Client: The target is a TPR repeat-containing serine/threonine protein kinase from Hallella multisaccharivorax DSM 17128.

Target sequence: MSDNAKDIMKKALDLLNNNQLEEARPLLEEYIKLCPEESEGWRLAAQVDLNSFHDVDKAYDELIEALRL

Starting nanobody: QVQLQESGGGLVQTGGSLRLSCKASGRTFGILLSAWSRQAPGKQREFVASIRSPNGKPYYSGSVKGRFTVSRDNAKETVYLQMNDLKPEDSAVYYCAAFVREREGGTLVVNQYWGRGTQVTVSS

Here is the predicted structure of the unmutated complex.
């Protein structure tokens, strides 16, 4: 995992810990593009999508991808 | 918070059928998605099937679609995997998994749980 991807995840986790879901979402999407094989990114993206109530089908697809990894 | 226990594994001949069960206990009301995965010796774990908790919508891997059926009995907190037309390639330890929405402090998180597995062996 690149240092850039690690920094993105750290920043995303800090935002999630402060309940800043909208700010964390684009960082998690970027993390997934950089590290599509890491299940943690997919699980956290699903968490954000479910808690923001924007796209339930997308959240379930993300959970399924986390299970594949 | 959630414990998963698989049962129903065993030895079956090619072309045969078997039904696996996964009983959930604990704080099960937060279960969002239940799933089956499997792992054969020397291979990576692979996804088999999943079922959504609220509406029972299933999803299957291409290798099992048409042969396996996942279902849920909410009253029993049990998820089933009906496996038909079994092949030697289906031999594996089958694991039940669940994603559960849980409250941790002021935040709702999604945690993942696994069962211990049940062995399925398909003889040729």
């Amino acid at each position: 995992m690149s240092d850039n991807a690690k920094d993105i995840m750290k920043k995303a986790l800090d935002l999630l810990n402060n309940n800043q879901l909208e700010e964390a979402r684009p960082l998690l999407e970027e993390y997934i593009k950089l590290c599509p094989e890491e299940s943690e990114g997919w699980r956290l993206a699903a968490q954000v999508d479910l808690n923001s109530f924007h796209d339930v089908d997308k959240a379930y697809d993300e959970l399924i991808e986390a299970l594949r990894l | 918070q959630v414990q998963l226990q698989e049962s129903g594994g065993g030895l079956v001949q090619t072309g045969g059928s078997l039904r696996l069960s996964c009983k959930a206990s604990g704080r099960t009301f937060g279960i969002l998605l239940s799933a089956w995965s499997r792992q054969a010796p020397g291979k990576q774990r692979e996804f088999v099937a999943s079922i959504r908790s609220p509406n029972g919508k299933p999803y299957y891997s291409g290798s099992v679609k048409g042969r396996f059926t996942v279902s849920r009995d909410n009253a029993k907190e049990t998820v089933y995997l009906q496996m038909n037309d079994l092949k030697p390639e289906d031999s594996a330890v089958y694991y039940c998994a669940a994603f559960v929405r849980e409250r941790e402090g002021g935040t709702l998180v999604v945690n993942q749980y696994w069962g211990r597995g049940t062995q399925v062996t398909v003889s040729s």

Consultant: All structures and binding outcomes here are computer predictions, not measurements.

Client: Numbering each chain sequentially, what does Val110→Tyr in the binder's CDR3 do?

Consultant: It is predicted to destabilize the complex. Val110 lies against the target's Gln47, while its backbone hydrogen-bonds to target Arg43 and Gln47. With tyrosine, the binder cannot be placed reliably. The large ring may keep the backbone from approaching those partners.

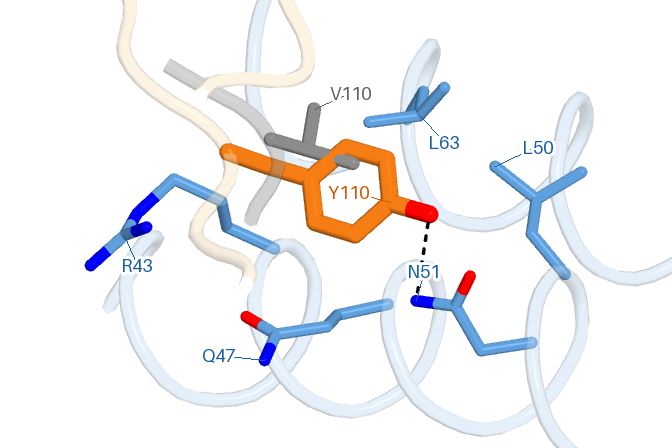
Val110→Tyr near target Arg43, Gln47 and Leu63, with the old side chain gray, the new one orange and target residues blue. In every panel, a dashed line is a polar contact in that particular model; only those that persist from model to model count as bonds in the text.

Client: What about Phe99→Gln, also in CDR3?

Consultant: The modelled interaction stays about the same. Phe99 touches target Arg43, Leu63 and Leu67. Glutamine gives up Arg43, keeps both leucines and adds a hydrogen bond to the Leu63 backbone. Elsewhere, binder Leu32 and Phe47 gain packing, while CDR3 loses its hydrogen bonds to target Asn51. These changes may offset each other, and the starting design remains the running best.

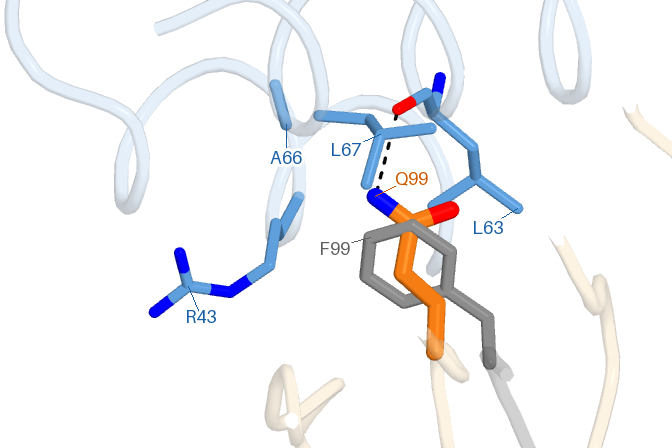
Phe99→Gln with target Arg43, Leu63 and Leu67.

Client: And Leu32→Asn in CDR1?

Consultant: That variant is a poorer predicted binder. Leu32 hydrogen-bonds through its backbone to target Tyr60. Asparagine could do so in principle, yet no dependable arrangement emerges. This suggests that the hydrophobic side chain matters too, perhaps by positioning the loop.

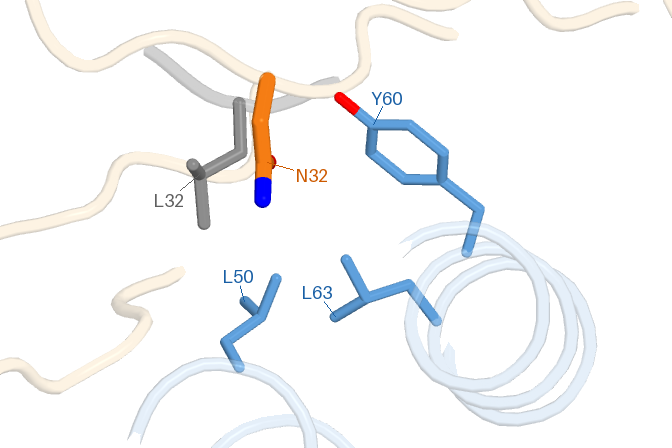
Leu32→Asn beside target Leu50, Tyr60 and Leu63.

Client: How does Arg101→Ile in CDR3 fare?

Consultant: It is predicted to be damaging. Arg101 forms a hydrogen bond with target Asn51, which an isoleucine side chain cannot make. The variant's placement is uncertain, but a branched hydrocarbon plausibly suits this polar neighbor poorly.

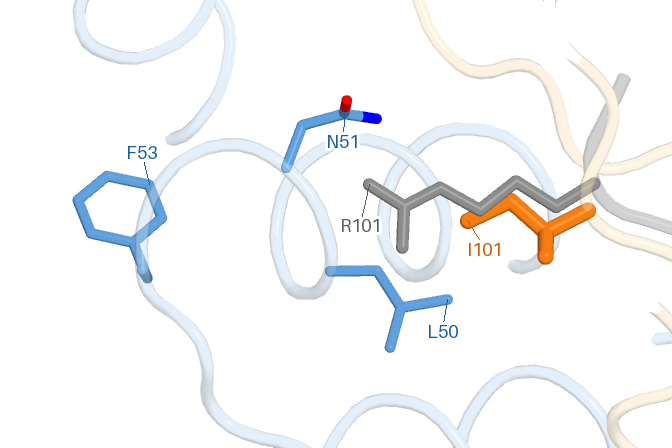
Arg101→Ile near target Leu50, Asn51 and Phe53.

Client: What happens with Leu33→Phe in CDR1?

Consultant: The modelled interaction gets weaker. Leu33 nestles against target Tyr60 and Leu63, whereas the phenylalanine variant has no convincing fit. Both side chains are hydrophobic, so the likely difficulty is the ring's size or flat shape.

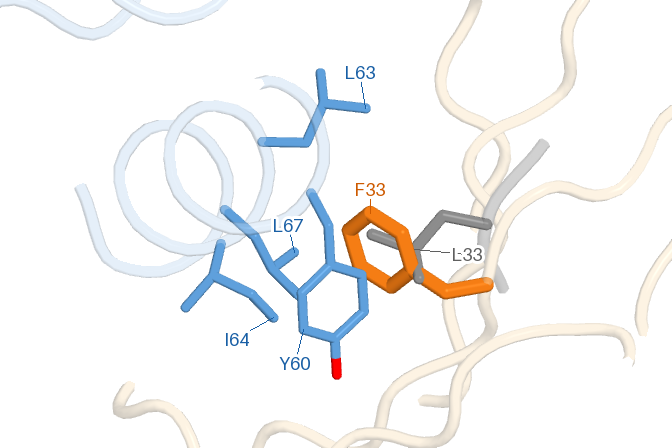
Leu33→Phe among target Tyr60, Leu63, Ile64 and Leu67.

Client: Back in CDR3, what does Phe99→Trp give?

Consultant: A poorer predicted binder. Phenylalanine fits against target Arg43, Leu63 and Leu67, but with tryptophan the complex is too uncertain for contacts to be read. The larger ring system may be hard to accommodate there.

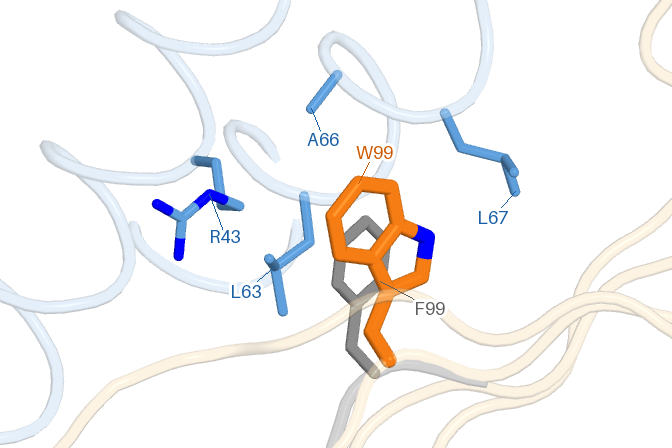
Phe99→Trp with target Arg43, Leu63 and Leu67.

Client: And Phe99→Met?

Consultant: This replacement is predicted to be tolerated, without a gain. Methionine reaches the same target residues as phenylalanine, Arg43, Leu63 and Leu67, so a flexible hydrophobic chain can apparently stand in for the ring. Other contacts shift: binder Ala35 and Phe47 leave target Leu67, while Phe47 picks up target Ile64.

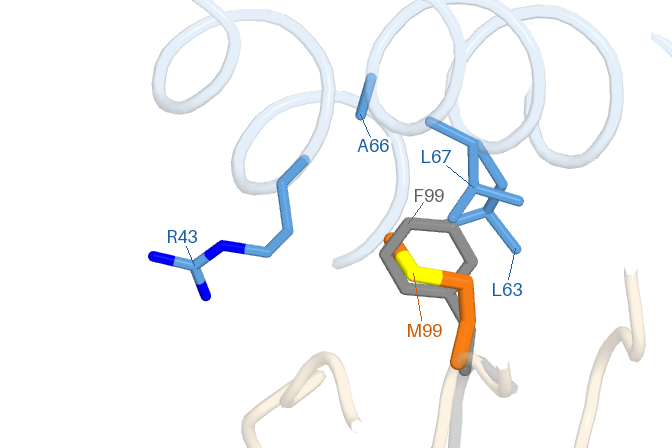
Phe99→Met beside target Arg43, Leu63 and Leu67.

Client: What about Phe99→Val?

Consultant: Predicted binding is essentially unchanged. Valine no longer reaches target Arg43 but still meets Leu63 and Leu67. Binder Ala35 and Phe47 again lose target Leu67, while binder Gln112 gains it. An aromatic ring seems unnecessary at position 99, though the running best keeps phenylalanine.

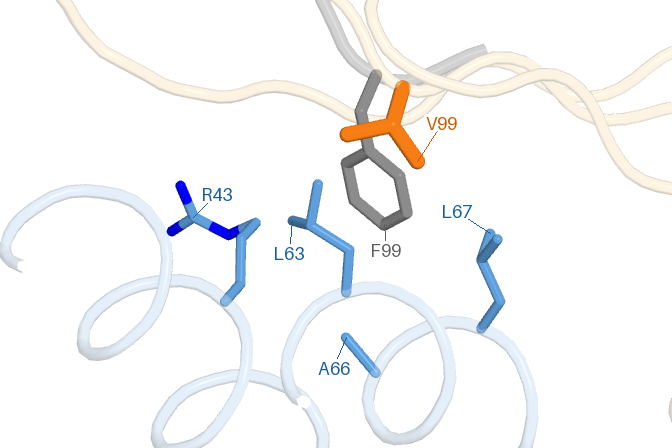
Phe99→Val near target Arg43, Leu63 and Leu67.

Client: How does Leu32→Asp in CDR1 compare?

Consultant: It is predicted to destabilize the complex. Leucine's backbone bonds to target Tyr60, but the aspartate variant yields no trustworthy structure. Together with the asparagine result, this suggests that a short polar side chain, charged or not, is a poor match near target Leu50 and Tyr60.

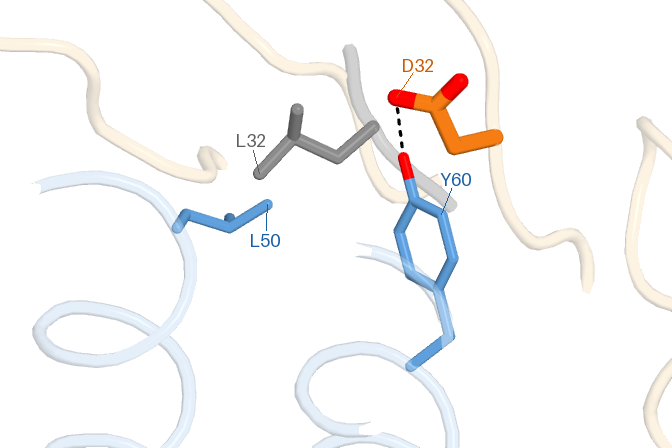
Leu32→Asp with target Leu50 and Tyr60.

Client: What does Val109→His do in CDR3?

Consultant: It makes little difference to the modelled interaction, so valine stays. Histidine rests against target Gln47, as valine does. The hydrogen bond from binder Arg101 to target Asn51 disappears without evident cost, which suggests that this bond is not essential by itself.

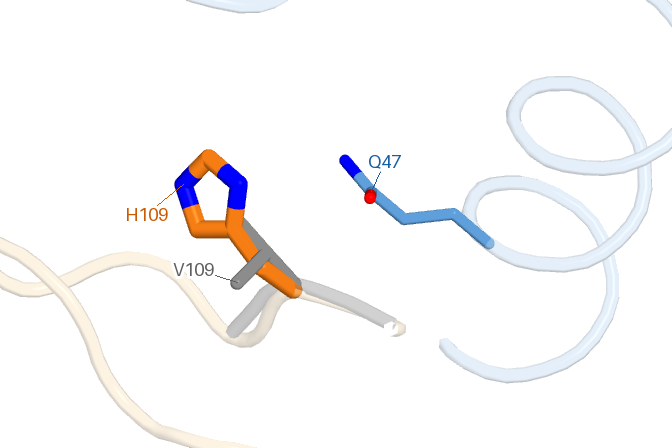
Val109→His beside target Gln47.

Client: And Ala35→Asn in CDR1?

Consultant: The replacement is predicted to be damaging. Alanine's methyl group sits against target Leu67, and with asparagine the binding geometry is unresolved. A larger, polar amide may crowd this hydrophobic spot or be buried without a hydrogen-bond partner.

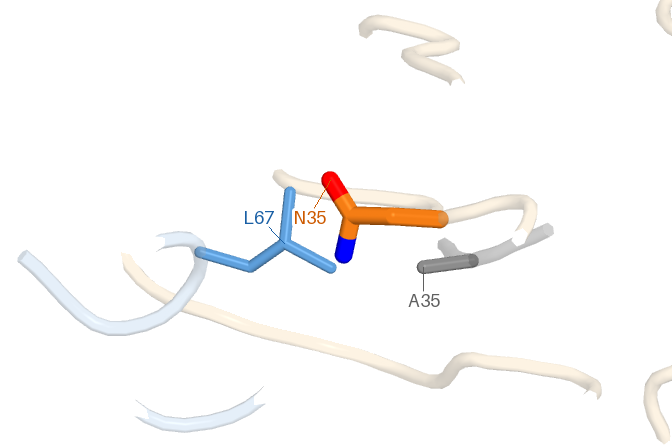
Ala35→Asn next to target Leu67.

Client: What comes of Val110→Ile in CDR3?

Consultant: The modelled interaction gets stronger, and this variant becomes the running best. Isoleucine preserves valine's backbone hydrogen bonds to target Arg43 and Gln47 and its packing against Gln47, and also reaches target Ala46 and Leu63. Binder Leu32 now leans on target Leu50 and Tyr60 as well. One extra carbon seems to fill available hydrophobic space, where tyrosine is probably too bulky.

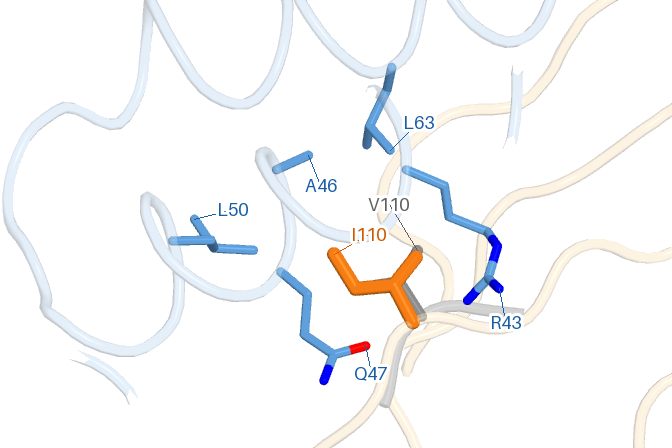
Val110→Ile among target Arg43, Ala46, Gln47 and Leu63.

Client: With Ile110 in place, what about Leu108→His in the same loop?

Consultant: That is a poorer predicted binder than the running best. Both leucine and histidine hydrogen-bond through the backbone to target Asn51, so the contacts do not explain the decline.

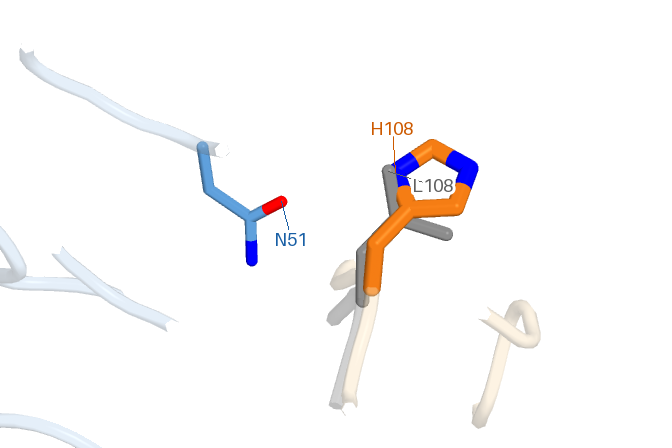
Leu108→His beside target Asn51.

Client: How does Phe99→Trp behave alongside Ile110?

Consultant: Once more the modelled interaction gets weaker. Tryptophan retains phenylalanine's contacts with target Arg43, Leu63 and Leu67, adds Ala66 and hydrogen-bonds to the Leu63 backbone. However, binder Ala35 loses touch with target Leu67. The bigger ring may make its own contacts at the expense of the surrounding fit.

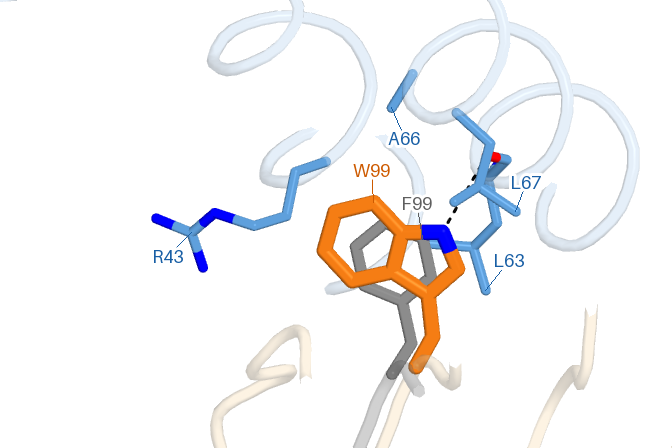
Phe99→Trp with target Arg43, Leu63, Ala66 and Leu67.

Client: And Phe99→Tyr?

Consultant: It is predicted to destabilize the complex. Like phenylalanine, tyrosine meets target Arg43, Leu63 and Leu67, but binder Arg101 loses its bond to target Asn51. That loss is tolerated in other variants, so it is an incomplete explanation. Across the replacements at position 99, the simplest inference is that side chains larger than phenylalanine fit poorly.

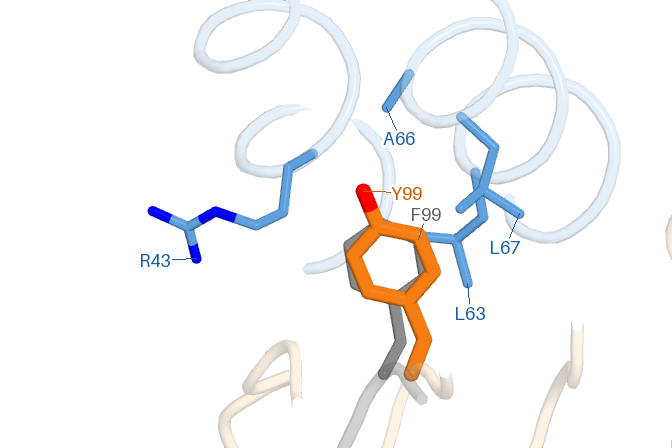
Phe99→Tyr near target Arg43, Leu63 and Leu67.

Client: What is the effect of Arg101→Asn in CDR3?

Consultant: It is predicted to be advantageous, and Asn101 joins Ile110 in the running best. Asparagine hydrogen-bonds to target Asn51, as arginine does, and binder Leu108 now also nestles against Asn51. A short, neutral amide may let the loop settle closer while keeping the polarity that isoleucine lacks at this position.

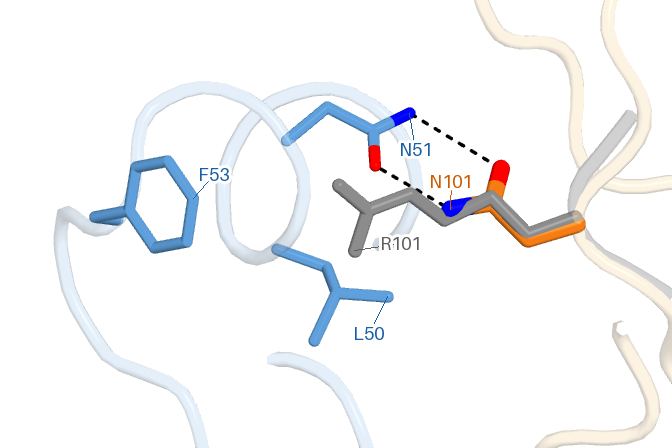
Arg101→Asn with target Leu50, Asn51 and Phe53.

Client: Over in CDR2, what does Tyr59→Glu do?

Consultant: Predicted binding holds about level, so Tyr59 stays. Glutamate keeps tyrosine's contact with target Ile64. Binder Arg52 gains a salt bridge to target Asp61, and binder Pro54 gains contact with target Tyr60, while binder Arg45 loses a hydrogen bond to the backbone of target Leu69. The rearrangement appears to bring no net benefit.

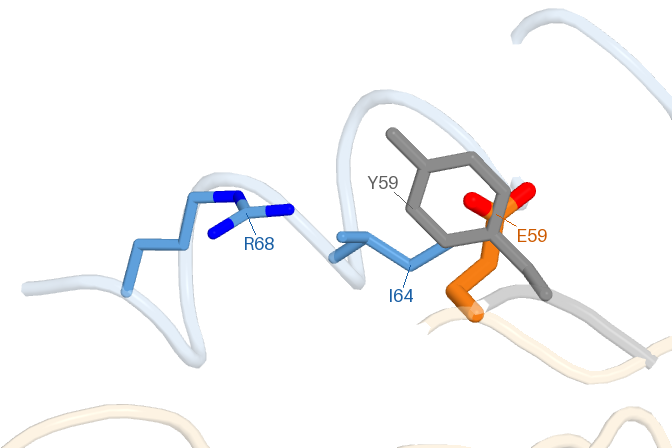
Tyr59→Glu beside target Ile64 and Arg68.

Client: What about Thr107→Val in CDR3?

Consultant: It is predicted to stabilize the complex and is carried into the running best. Both residues touch Asn19 in a target loop, and the only contact change is the loss of binder Arg45's bond to the target Leu69 backbone, so the contacts do not account for the gain. Valine has a methyl in place of threonine's hydroxyl, which might make it less costly to bury.

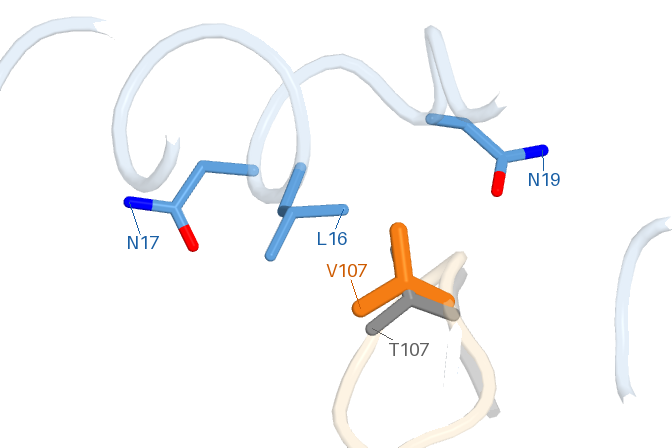
Thr107→Val near target Leu16, Asn17 and Asn19.

Client: And Gln112→Tyr, further along CDR3?

Consultant: The modelled interaction gets weaker. Gln112 only grazes target Leu67, whereas tyrosine lies against it, and the binder's framework Trp114 loses its own contact there. Binder Phe47 also leaves target Ile64, and binder Leu108 loses its backbone bond to target Gln47. New contacts, from binder Leu33 to target Leu67 and binder Ser53 to target Tyr60, apparently do not compensate. Tyrosine may be competing for a surface that is already well covered.

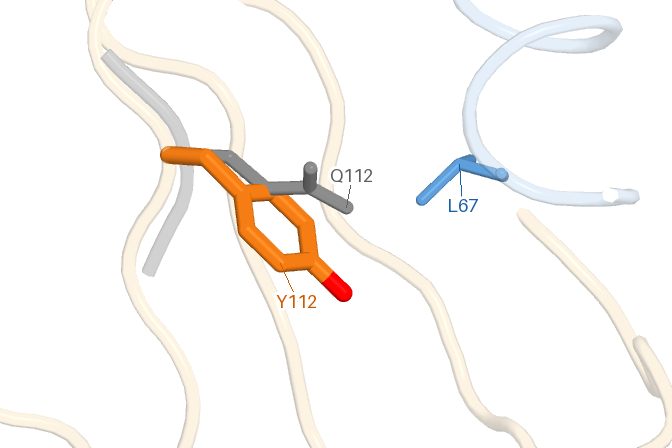
Gln112→Tyr next to target Leu67.

Client: Which design is best overall?

Consultant: The one carrying Arg101→Asn + Thr107→Val + Val110→Ile, all in CDR3. It is a far better predicted binder than the starting nanobody, and its interface is modelled with confidence.

Final sequence: QVQLQESGGGLVQTGGSLRLSCKASGRTFGILLSAWSRQAPGKQREFVASIRSPNGKPYYSGSVKGRFTVSRDNAKETVYLQMNDLKPEDSAVYYCAAFVNEREGGVLVINQYWGRGTQVTVSS

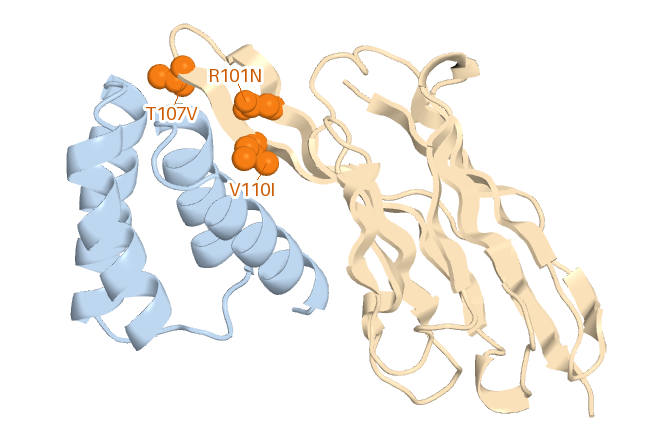
The whole final complex, with the target pale blue, the binder pale orange and binder side chains Asn101, Val107 and Ile110 as orange spheres.

Client: So what does this target want from a binder?

Consultant: The predictions favor closely fitted hydrophobic cover for the target's helical surface at Tyr60, Leu63, Ile64 and Leu67. On the binder, that means leucines at 32 and 33, a small residue at 35 and nothing larger than phenylalanine at 99, where methionine, valine and glutamine are tolerated. Framework Phe47 and Trp114 add to this cover, and binder Arg52 forms a salt bridge with target Asp57, although no replacement tests them.

Around target Arg43, Gln47 and Asn51, they favor backbone hydrogen bonds from binder positions 108 and 110, with leucine and isoleucine as the respective side chains. A short polar amide suits binder position 101, and valine is preferred to threonine at 107, facing target Asn19. Binder positions 59 and 109 appear more permissive.

The predictions argue against short polar residues at binder position 32, asparagine at 35, isoleucine at 101, histidine at 108, and new or enlarged aromatic side chains at 33, 99, 110 and 112. Modest adjustments of shape and polarity fare better on this surface than large additions of bulk.